A phenylalanine on a helix of the target, with an arginine right beside it, was the most distinctive residue of this binding site. The target was the bacterial glutathione S-transferase GST-6.0, and the binder was a helical minibinder of 86 residues. Nothing here was measured experimentally: all structures and binding effects were computational predictions.

Target sequence: MALKLWHCAGSRSIRPLWTLLEMGLDFELETMLFPPRFAHPGYTELNPIGTVPFFTDSSDPDHLVSMTESTGISQYLADKYGPTDLAVLPSEPAYGDYLNWLHRGDATLTFPQTLVLRYTLLEPEATRLPKVAEDYTKWFFSRLRSVELALSDGREFLCADRFTLADISVGFALHFADLLSLKGGFKPFTLAYYERLTQRPNFHKAIANDGPQNILEGL

Starting binder sequence: SFILFEKLEEYGKSNPQVQAIIDFYLKTRAELGDEPEDLAQRSEDDIEFAQAIVSVAKVDKEVLQELKDNGFTYRNVYDLPYELNQ

Folding the sequences together gives this model.
């Protein structure tokens, strides 16, 4: 198959995986244990920075496409393999809103949560900084108010009166928060929106490999 | 605490995936110097090593049981590299 995605459960690779599923594209999926730099032999020969996702499009034998940015991969798929309602076109009034939500989902809403994870769980106890985890939790919820405000007019989706990549991008950010046990802090419109997204069959398929996030608590 | 890493090394002898993770970690650690970028890489390697061990336990019941039998918890598995440096 011309399209291949390297994916880890519970990670940003859910954005392009969910996009591939919603578009019904044929693709090869390589599911890896996280982090693949240590847990997937040979991964850094493929992706030297060791990040997830990694994506290739080999449909043009003269130009292999290789990408690492989750939202960029989703946009590439929608733009190249469309037409699809997942994309908002430059000619549509919502185009600026769509781009803004697409990138906010990762840069503004996902990144602070990676610091919450690192300083809540991943750092050794001796160097764990509870204040950092606390501050970036507040940062996340402060910025999440933008989602609540936008949804407060009763809209079903973030922009363009339909499900788009904006919803996939932000939807993953909300899913990541759920995995971090932060869902209890979602305001009512945000919570209802997240619950609607979780009802989508392709969301279920995208997270099917998200095995038990609490397996560590069983140790 | 030194007992936990030693136990993991001993178990690795009978589990090729765990052994490969340990071998890669020790190799990369041995290649790092004292420059600021090396110190940052060591910190990331320490975290990623522990994450990899946890990930194996999520899909391999024998690894999970071995970790539990030897006193590993979700909290102290991330302390493995710190204890190694003690």
């Amino acid at each position: 198959m011309a399209l291949k995605l390297w994916h880890c459960a519970g990670s940003r690779s859910i954005r392009p995986l969910w996009t591939l599923l919603e578009m019904g594209l044929d693709f090869e999926l390589e599911t890896m244990l996280f982090p693949p730099r240590f847990a997937h032999p040979g991964y850094t020969e493929l992706n030297p920075i060791g990040t997830v996702p990694f994506f290739t499009d080999s449909s043009d034998p003269d130009h292999l496409v290789s990408m690492t940015e989750s939202t960029g991969i989703s946009q590439y798929l929608a733009d190249k393999y469309g037409p699809t309602d997942l994309a908002v076109l430059p000619s549509e009034p919502a185009y600026g809103d769509y781009l803004n939500w697409l990138h906010r989902g990762d840069a503004t809403l996902t990144f602070p949560q990676t610091l919450v994870l690192r300083y809540t769980l991943l750092e050794p106890e001796a160097t764990r900084l509870p204040k950092v985890a606390e501050d970036y939790t507040k940062w996340f919820f402060s910025r999440l108010r933008s989602v609540e405000l936008a949804l407060s007019d009763g809209r079903e989706f973030l922009c363009a009166d339909r499900f788009t990549l904006a919803d996939i991008s932000v939807g993953f950010a909300l899913h990541f928060a759920d995995l971090l046990s932060l869902k209890g802090g979602f305001k009512p419109f945000t919570l209802a929106y997240y619950e609607r997204l979780t009802q989508r069959p392709n969301f279920h398929k995208a997270i099917a490999n998200d095995g038990p996030q609490n397996i560590l608590e069983g140790l | 605490s030194f007992i936990l890493f030693e136990k993991l090394e001993e178990y690795g002898k009978s589990n090729p995936q765990v052994q490969a993770i340990i071998d890669f970690y020790l190799k990369t650690r041995a290649e790092l110097g004292d420059e600021p970028e090396d110190l940052a890489q060591r910190s990331e390697d320490d975290i990623e090593f522990a994450q990899a061990i946890v990930s194996v336990a999520k899909v391999d019941k024998e690894v999970l049981q071995e970790l539990k039998d030897n006193g590993f918890t979700y909290r102290n598995v991330y302390d493995l590299p710190y204890e190694l440096n003690q």

In the starting model, the binder's second and third helices met that pair, Phe38 and Arg37. The third helix also ran along the target's Leu33 to Pro35 loop, while the fourth lay against the target's C-terminal end and the fifth reached its Leu121 to Ala126 stretch. Each round mutated the parent sequence, meaning the best design so far, and was compared with it.

## Round 1: E48I

Glu48, on the binder's third helix, lay against the target's Pro35 and Phe38 and formed a salt bridge with Arg37. With isoleucine there, the design was predicted to bind more weakly and was dropped.

Ile48 touched the same residues but could not pair with the arginine's charge, a likely cause of the loss. Binder Ile21 gained contact with target Ala39, while binder Ser43 and Ile47 lost touch with target Arg118.

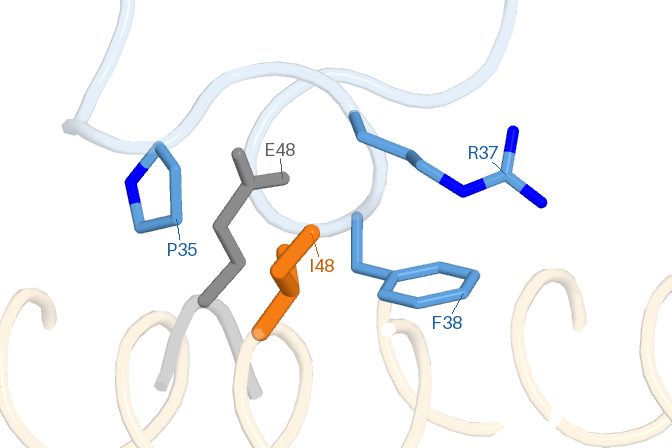
E48I is shown with the old side chain in gray, the new one in orange, and target Pro35, Arg37 and Phe38 in blue. In every panel, a dashed line is a polar contact in that particular model; the discussion ignores those that don't recur across predictions.

## Round 2: Y74D

Aspartate replaced Tyr74 of the fifth helix, which rested on the target's Leu121, Leu216 and Glu217. Predicted affinity was about the same, and the parent sequence stayed.

Asp74 touched target Leu216 and Leu219, and binder Asp79 reached target Pro124. These contacts may have offset the loss of the ring.

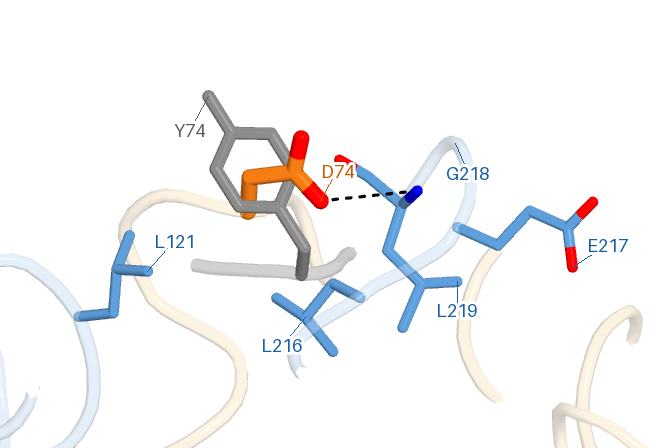
Y74D is shown with target Leu121, Leu216, Glu217, Gly218 and Leu219.

## Round 3: I3E+Q17L

Ile3, on the first helix, had no lasting contact with the target, and Gln17, on the second, only grazed target Leu33. The double mutant came out ahead in the prediction and became the parent sequence.

Glu3 stayed off the interface, while Leu17 settled against target Pro41. Binder Ala20 also reached that proline, and binder Ala52 met target Phe38 and Ala39, although some contacts around target Arg118 to Glu125 were lost. Leucine suits the nonpolar ring of a proline, but neither mutation was tested alone, so the credit could not be assigned.

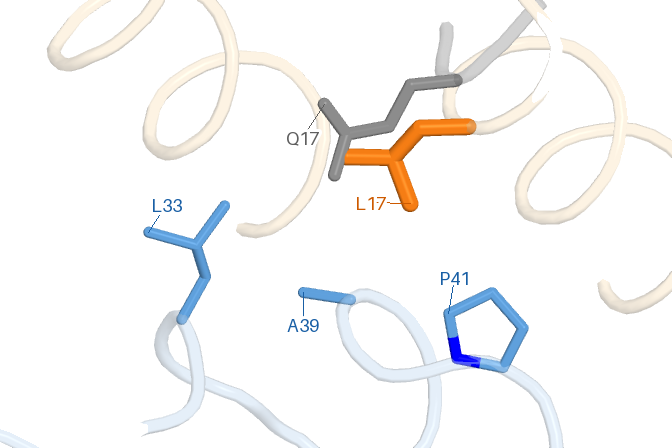
Q17L is shown with target Leu33, Ala39 and Pro41.

## Round 4: V56N

Val56, a third-helix residue that just brushed target Leu33, became asparagine. Predicted affinity was far lower, so valine was retained.

The variant could not be placed reliably on the target. So marginal a contact hardly explained this; perhaps the polar amide disturbed the binder's own packing.

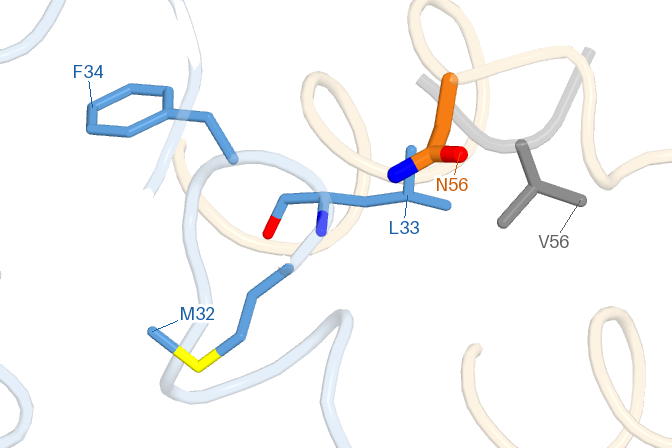
V56N is laid onto the parent's pose, with target Met32, Leu33 and Phe34.

## Round 5: Q51T

Threonine replaced Gln51, which reached from the third helix to the target's Pro35 and Leu122. The mutation was predicted to improve binding and was carried forward.

Thr51 lay against target Phe34 and Pro35. Binder Ile47 regained target Arg118, and binder Asp79 recovered its hydrogen bond to the backbone of target Glu125. A short side chain bearing a methyl group probably fitted the nonpolar loop better than a long amide.

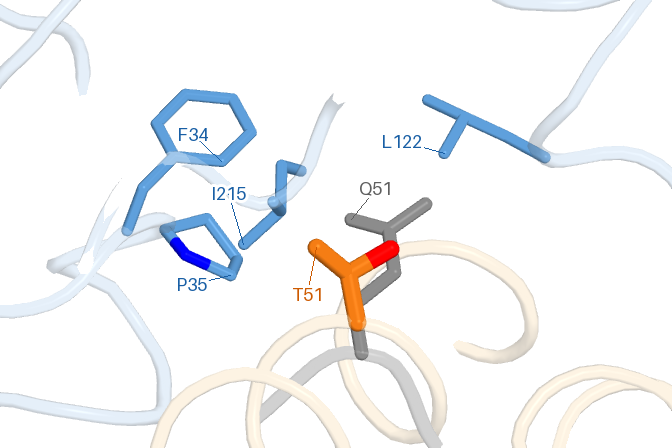
Q51T is shown with target Phe34, Pro35, Leu122 and Ile215.

## Round 6: E48P

Binder Glu48, still paired with target Arg37 and touching Pro35 and Phe38, was changed to proline. The variant scored far below the parent sequence in the prediction and was discarded.

No dependable binding arrangement emerged. Like isoleucine, proline removed the charge. It also lacks the backbone NH used in helical hydrogen bonds, so it may have distorted the third helix as well.

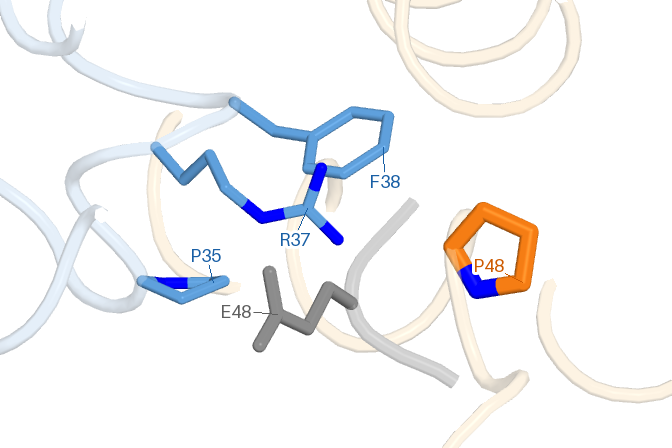
E48P is laid onto the parent's pose, with target Pro35, Arg37 and Phe38.

## Round 7: D45N

Asp45, on the third helix, formed a salt bridge with target Arg37 and leaned on Phe38. The asparagine variant was predicted to bind more tightly and took over as the parent sequence.

Asn45 kept the ring contact and hydrogen-bonded to the arginine, with no contact changes elsewhere. Because binder Glu48 already paired with that arginine, a neutral partner may have been cheaper to bury than another carboxylate. A salt bridge is not automatically preferable to a hydrogen bond.

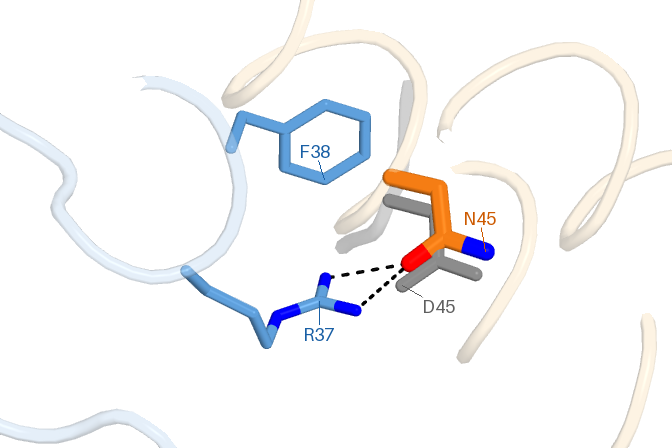
D45N is shown with target Arg37 and Phe38.

## Round 8: R29K

Lysine replaced Arg29, a second-helix residue without a persistent target contact. The design came out far behind in the prediction, and arginine stayed.

Lys29 made no persistent contact either, yet the binder shifted and its Tyr82 left target Thr127. The contacts did not explain so large a loss. Arginine may have supported the fold through hydrogen bonds that lysine could not reproduce.

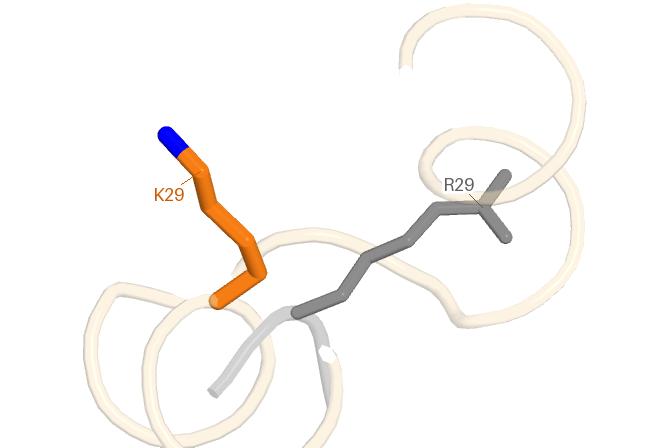
R29K is shown with the old binder laid onto the new pose and no target residue near enough to draw.

## Round 9: F49L

Phe49, on the third helix, sat against target Phe38 and was mutated to leucine. Predicted affinity was lower, and the mutation was not kept.

Leu49 still touched the ring, but binder Ala52 no longer did. Binder Tyr82 also lost target Pro124 and Thr127, although binder Arg75 gained a hydrogen bond to the backbone of target Leu121. Hydrophobicity alone seemed insufficient; the size and flat shape of phenylalanine probably mattered.

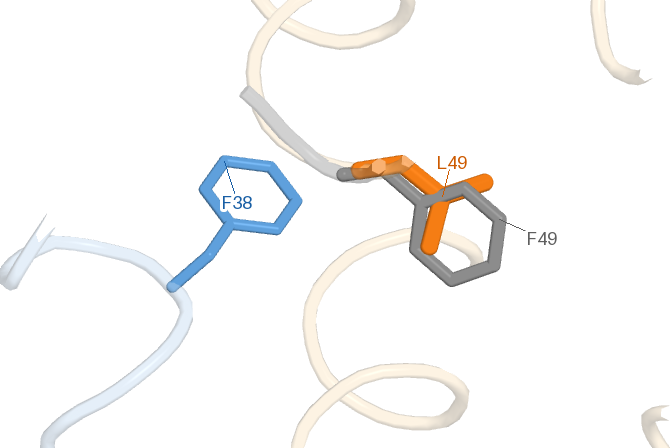
F49L is shown with target Phe38.

## Round 10: E35S

Serine replaced binder Glu35, in the loop between the second and third helices, where it had no regular target partner. This was predicted to impair binding severely, so the parent sequence stood.

Ser35 also stayed clear of the target, but the binder moved. Its Asn45 lost target Arg37 and Phe38, its Ser43 lost the hydrogen bond to target Arg118, and its Arg29 met target Phe38 and approached the similarly charged Arg37. The glutamate may have helped to position the flanking helices.

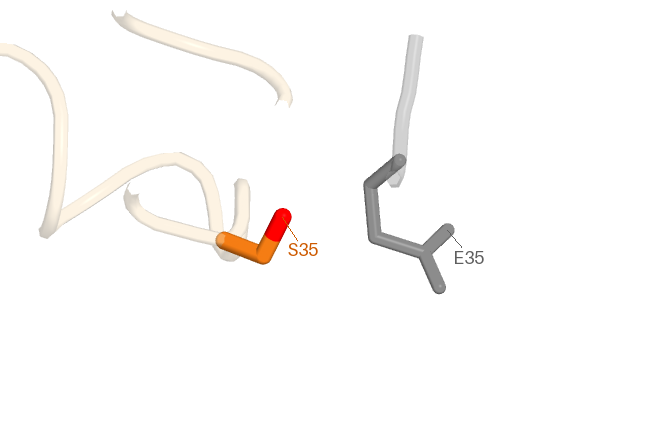
E35S is shown with the old binder laid onto the new pose and no target residue near enough to draw.

## Round 11: R29K+E35S

Binder Arg29 and Glu35, both without stable target contacts, were mutated together. The combination was predicted to bind far more weakly and was set aside.

Its position on the target was uncertain. Neither mutation rescued the other, consistent with structural roles for the original residues.

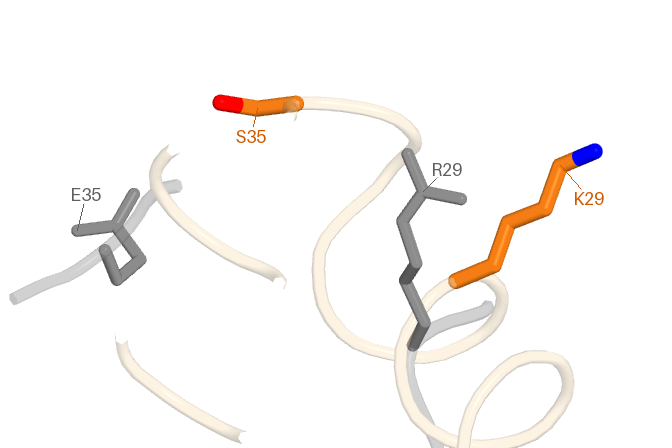
R29K+E35S is laid onto the parent's pose, with no target residue near enough to draw.

## Round 12: L39K

Leu39, on the binder's third helix, made no sustained target contact and became lysine. In the prediction, the variant scored far below the parent sequence, which was retained.

There was no trustworthy pose from which to read a cause. A charge may have disrupted nonpolar packing within the binder.

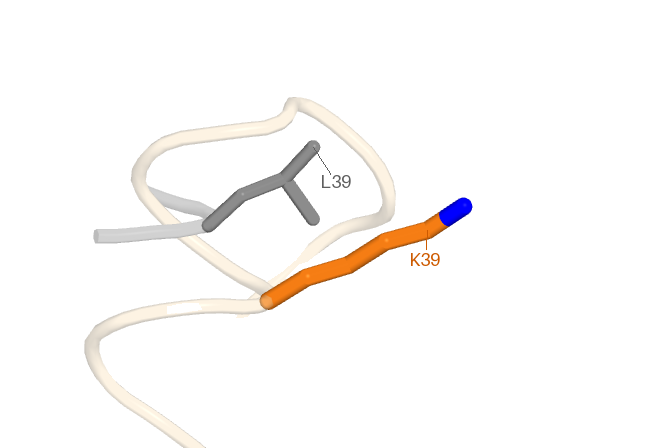
L39K is laid onto the parent's pose, with no target residue near enough to draw.

## Round 13: F2S

Serine replaced Phe2, a first-helix residue outside the interface. Predicted affinity was much lower, and phenylalanine stayed.

The model found no convincing placement for this binder. Removing a large ring could have left a cavity in its fold, though target contacts offered no evidence on this.

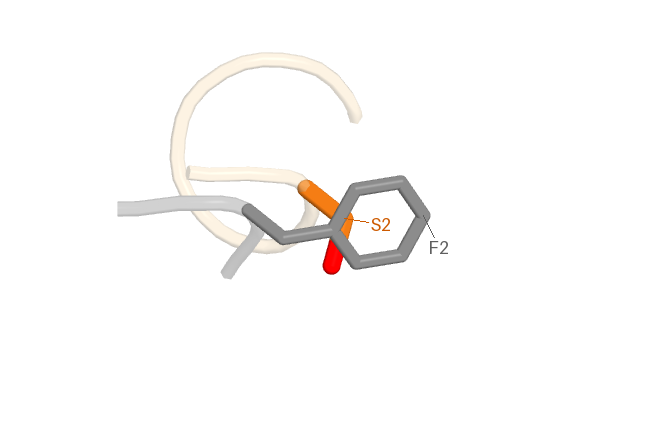
F2S is laid onto the parent's pose, with no target residue near enough to draw.

## Round 14: V59A

Val59, on the third helix, rested against target Leu33 and was shortened to alanine. Predicted binding was essentially unchanged, and the parent sequence was kept.

Ala59 still touched the leucine, suggesting that a methyl group sufficed here.

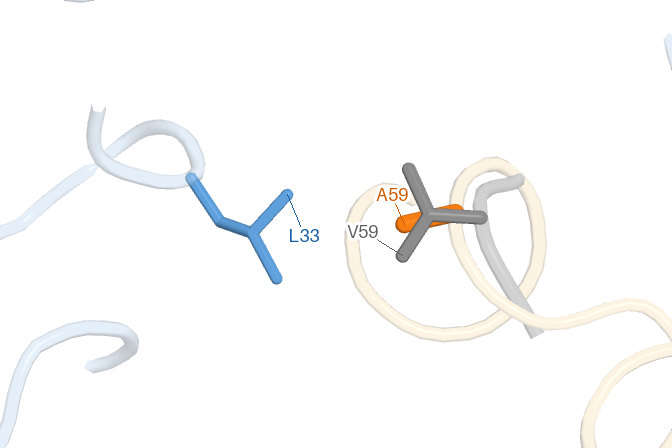
V59A is shown with target Leu33.

## Round 15: F49D

Aspartate replaced binder Phe49, the neighbor of target Phe38. The variant fell far behind in the prediction and was rejected.

No reliable complex was obtained. A short, charged side chain was probably a poor substitute for the broad nonpolar surface facing the target's ring.

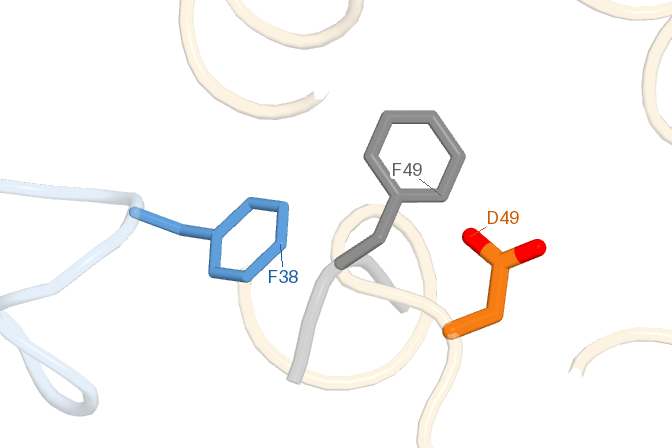
F49D is laid onto the parent's pose, with target Phe38.

## Round 16: F49I

Binder Phe49, in contact with target Phe38, was next changed to isoleucine. This design was predicted to bind much more weakly and was not adopted.

Ile49 had no consistent target contact. On the second helix, Leu17, Ile21 and Tyr25 lost target Pro41, Ala39 and Phe38, respectively. Isoleucine branches closer to the backbone than leucine, which may have made it an even poorer replacement for the ring.

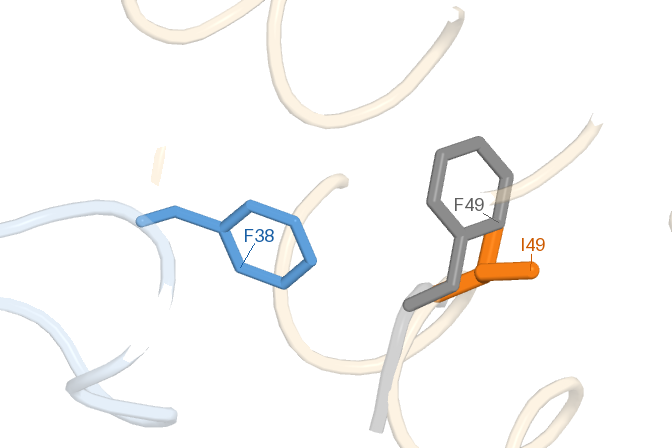
F49I is shown with target Phe38.

## Round 17: T28Q

Thr28, on the second helix, lightly brushed target Phe38 and became glutamine. The variant came out about level in the prediction, so threonine remained.

Gln28 only skimmed target Arg37. Neither side chain appeared to engage the target enough to matter.

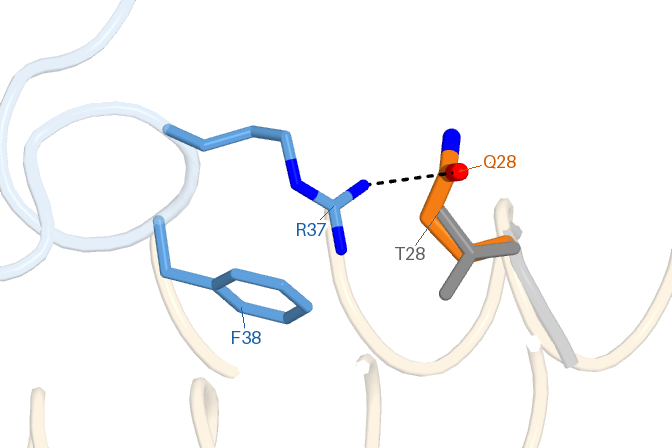
T28Q is shown with target Arg37 and Phe38.

## The resulting design

The best design carried I3E+Q17L+D45N+Q51T. It was predicted to bind far more tightly than the starting design, and its interface was modelled with confidence.

Final binder sequence: SFELFEKLEEYGKSNPLVQAIIDFYLKTRAELGDEPEDLAQRSENDIEFATAIVSVAKVDKEVLQELKDNGFTYRNVYDLPYELNQ

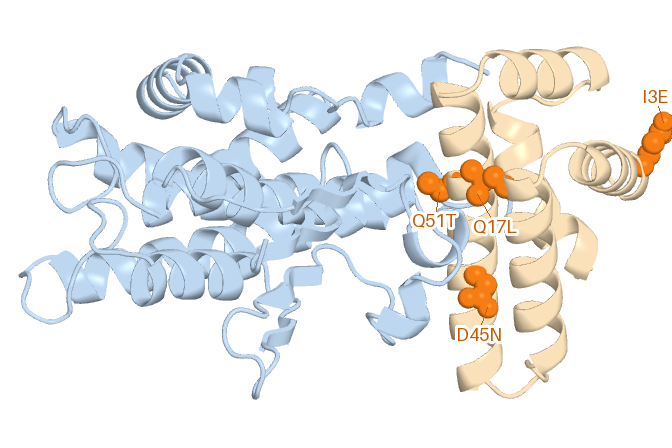
The whole final complex is shown with the target in pale blue, the binder in pale orange, and side chains that differ from the start as orange spheres.

## What the target wanted

The predictions favored a nonpolar cradle for target Phe38, including binder Ile21, Phe24, Tyr25, Phe49 and Ala52. At binder position 49, phenylalanine outperformed leucine and, by a wide margin, isoleucine and aspartate. For target Arg37, they favored a charged Glu48 together with a neutral Asn45. They also preferred the compact Thr51 against target Phe34 and Pro35, and Leu17 near target Pro41, though that leucine was tested only alongside Glu3.

Binder positions 28, 59 and 74 tolerated the substitutions tried, without predicted gain. The predictions argued against proline at position 48 and against V56N, L39K, F2S, R29K and E35S. Those last mutations had little or no direct target contact to lose, so the original residues probably mattered by holding the binder in shape.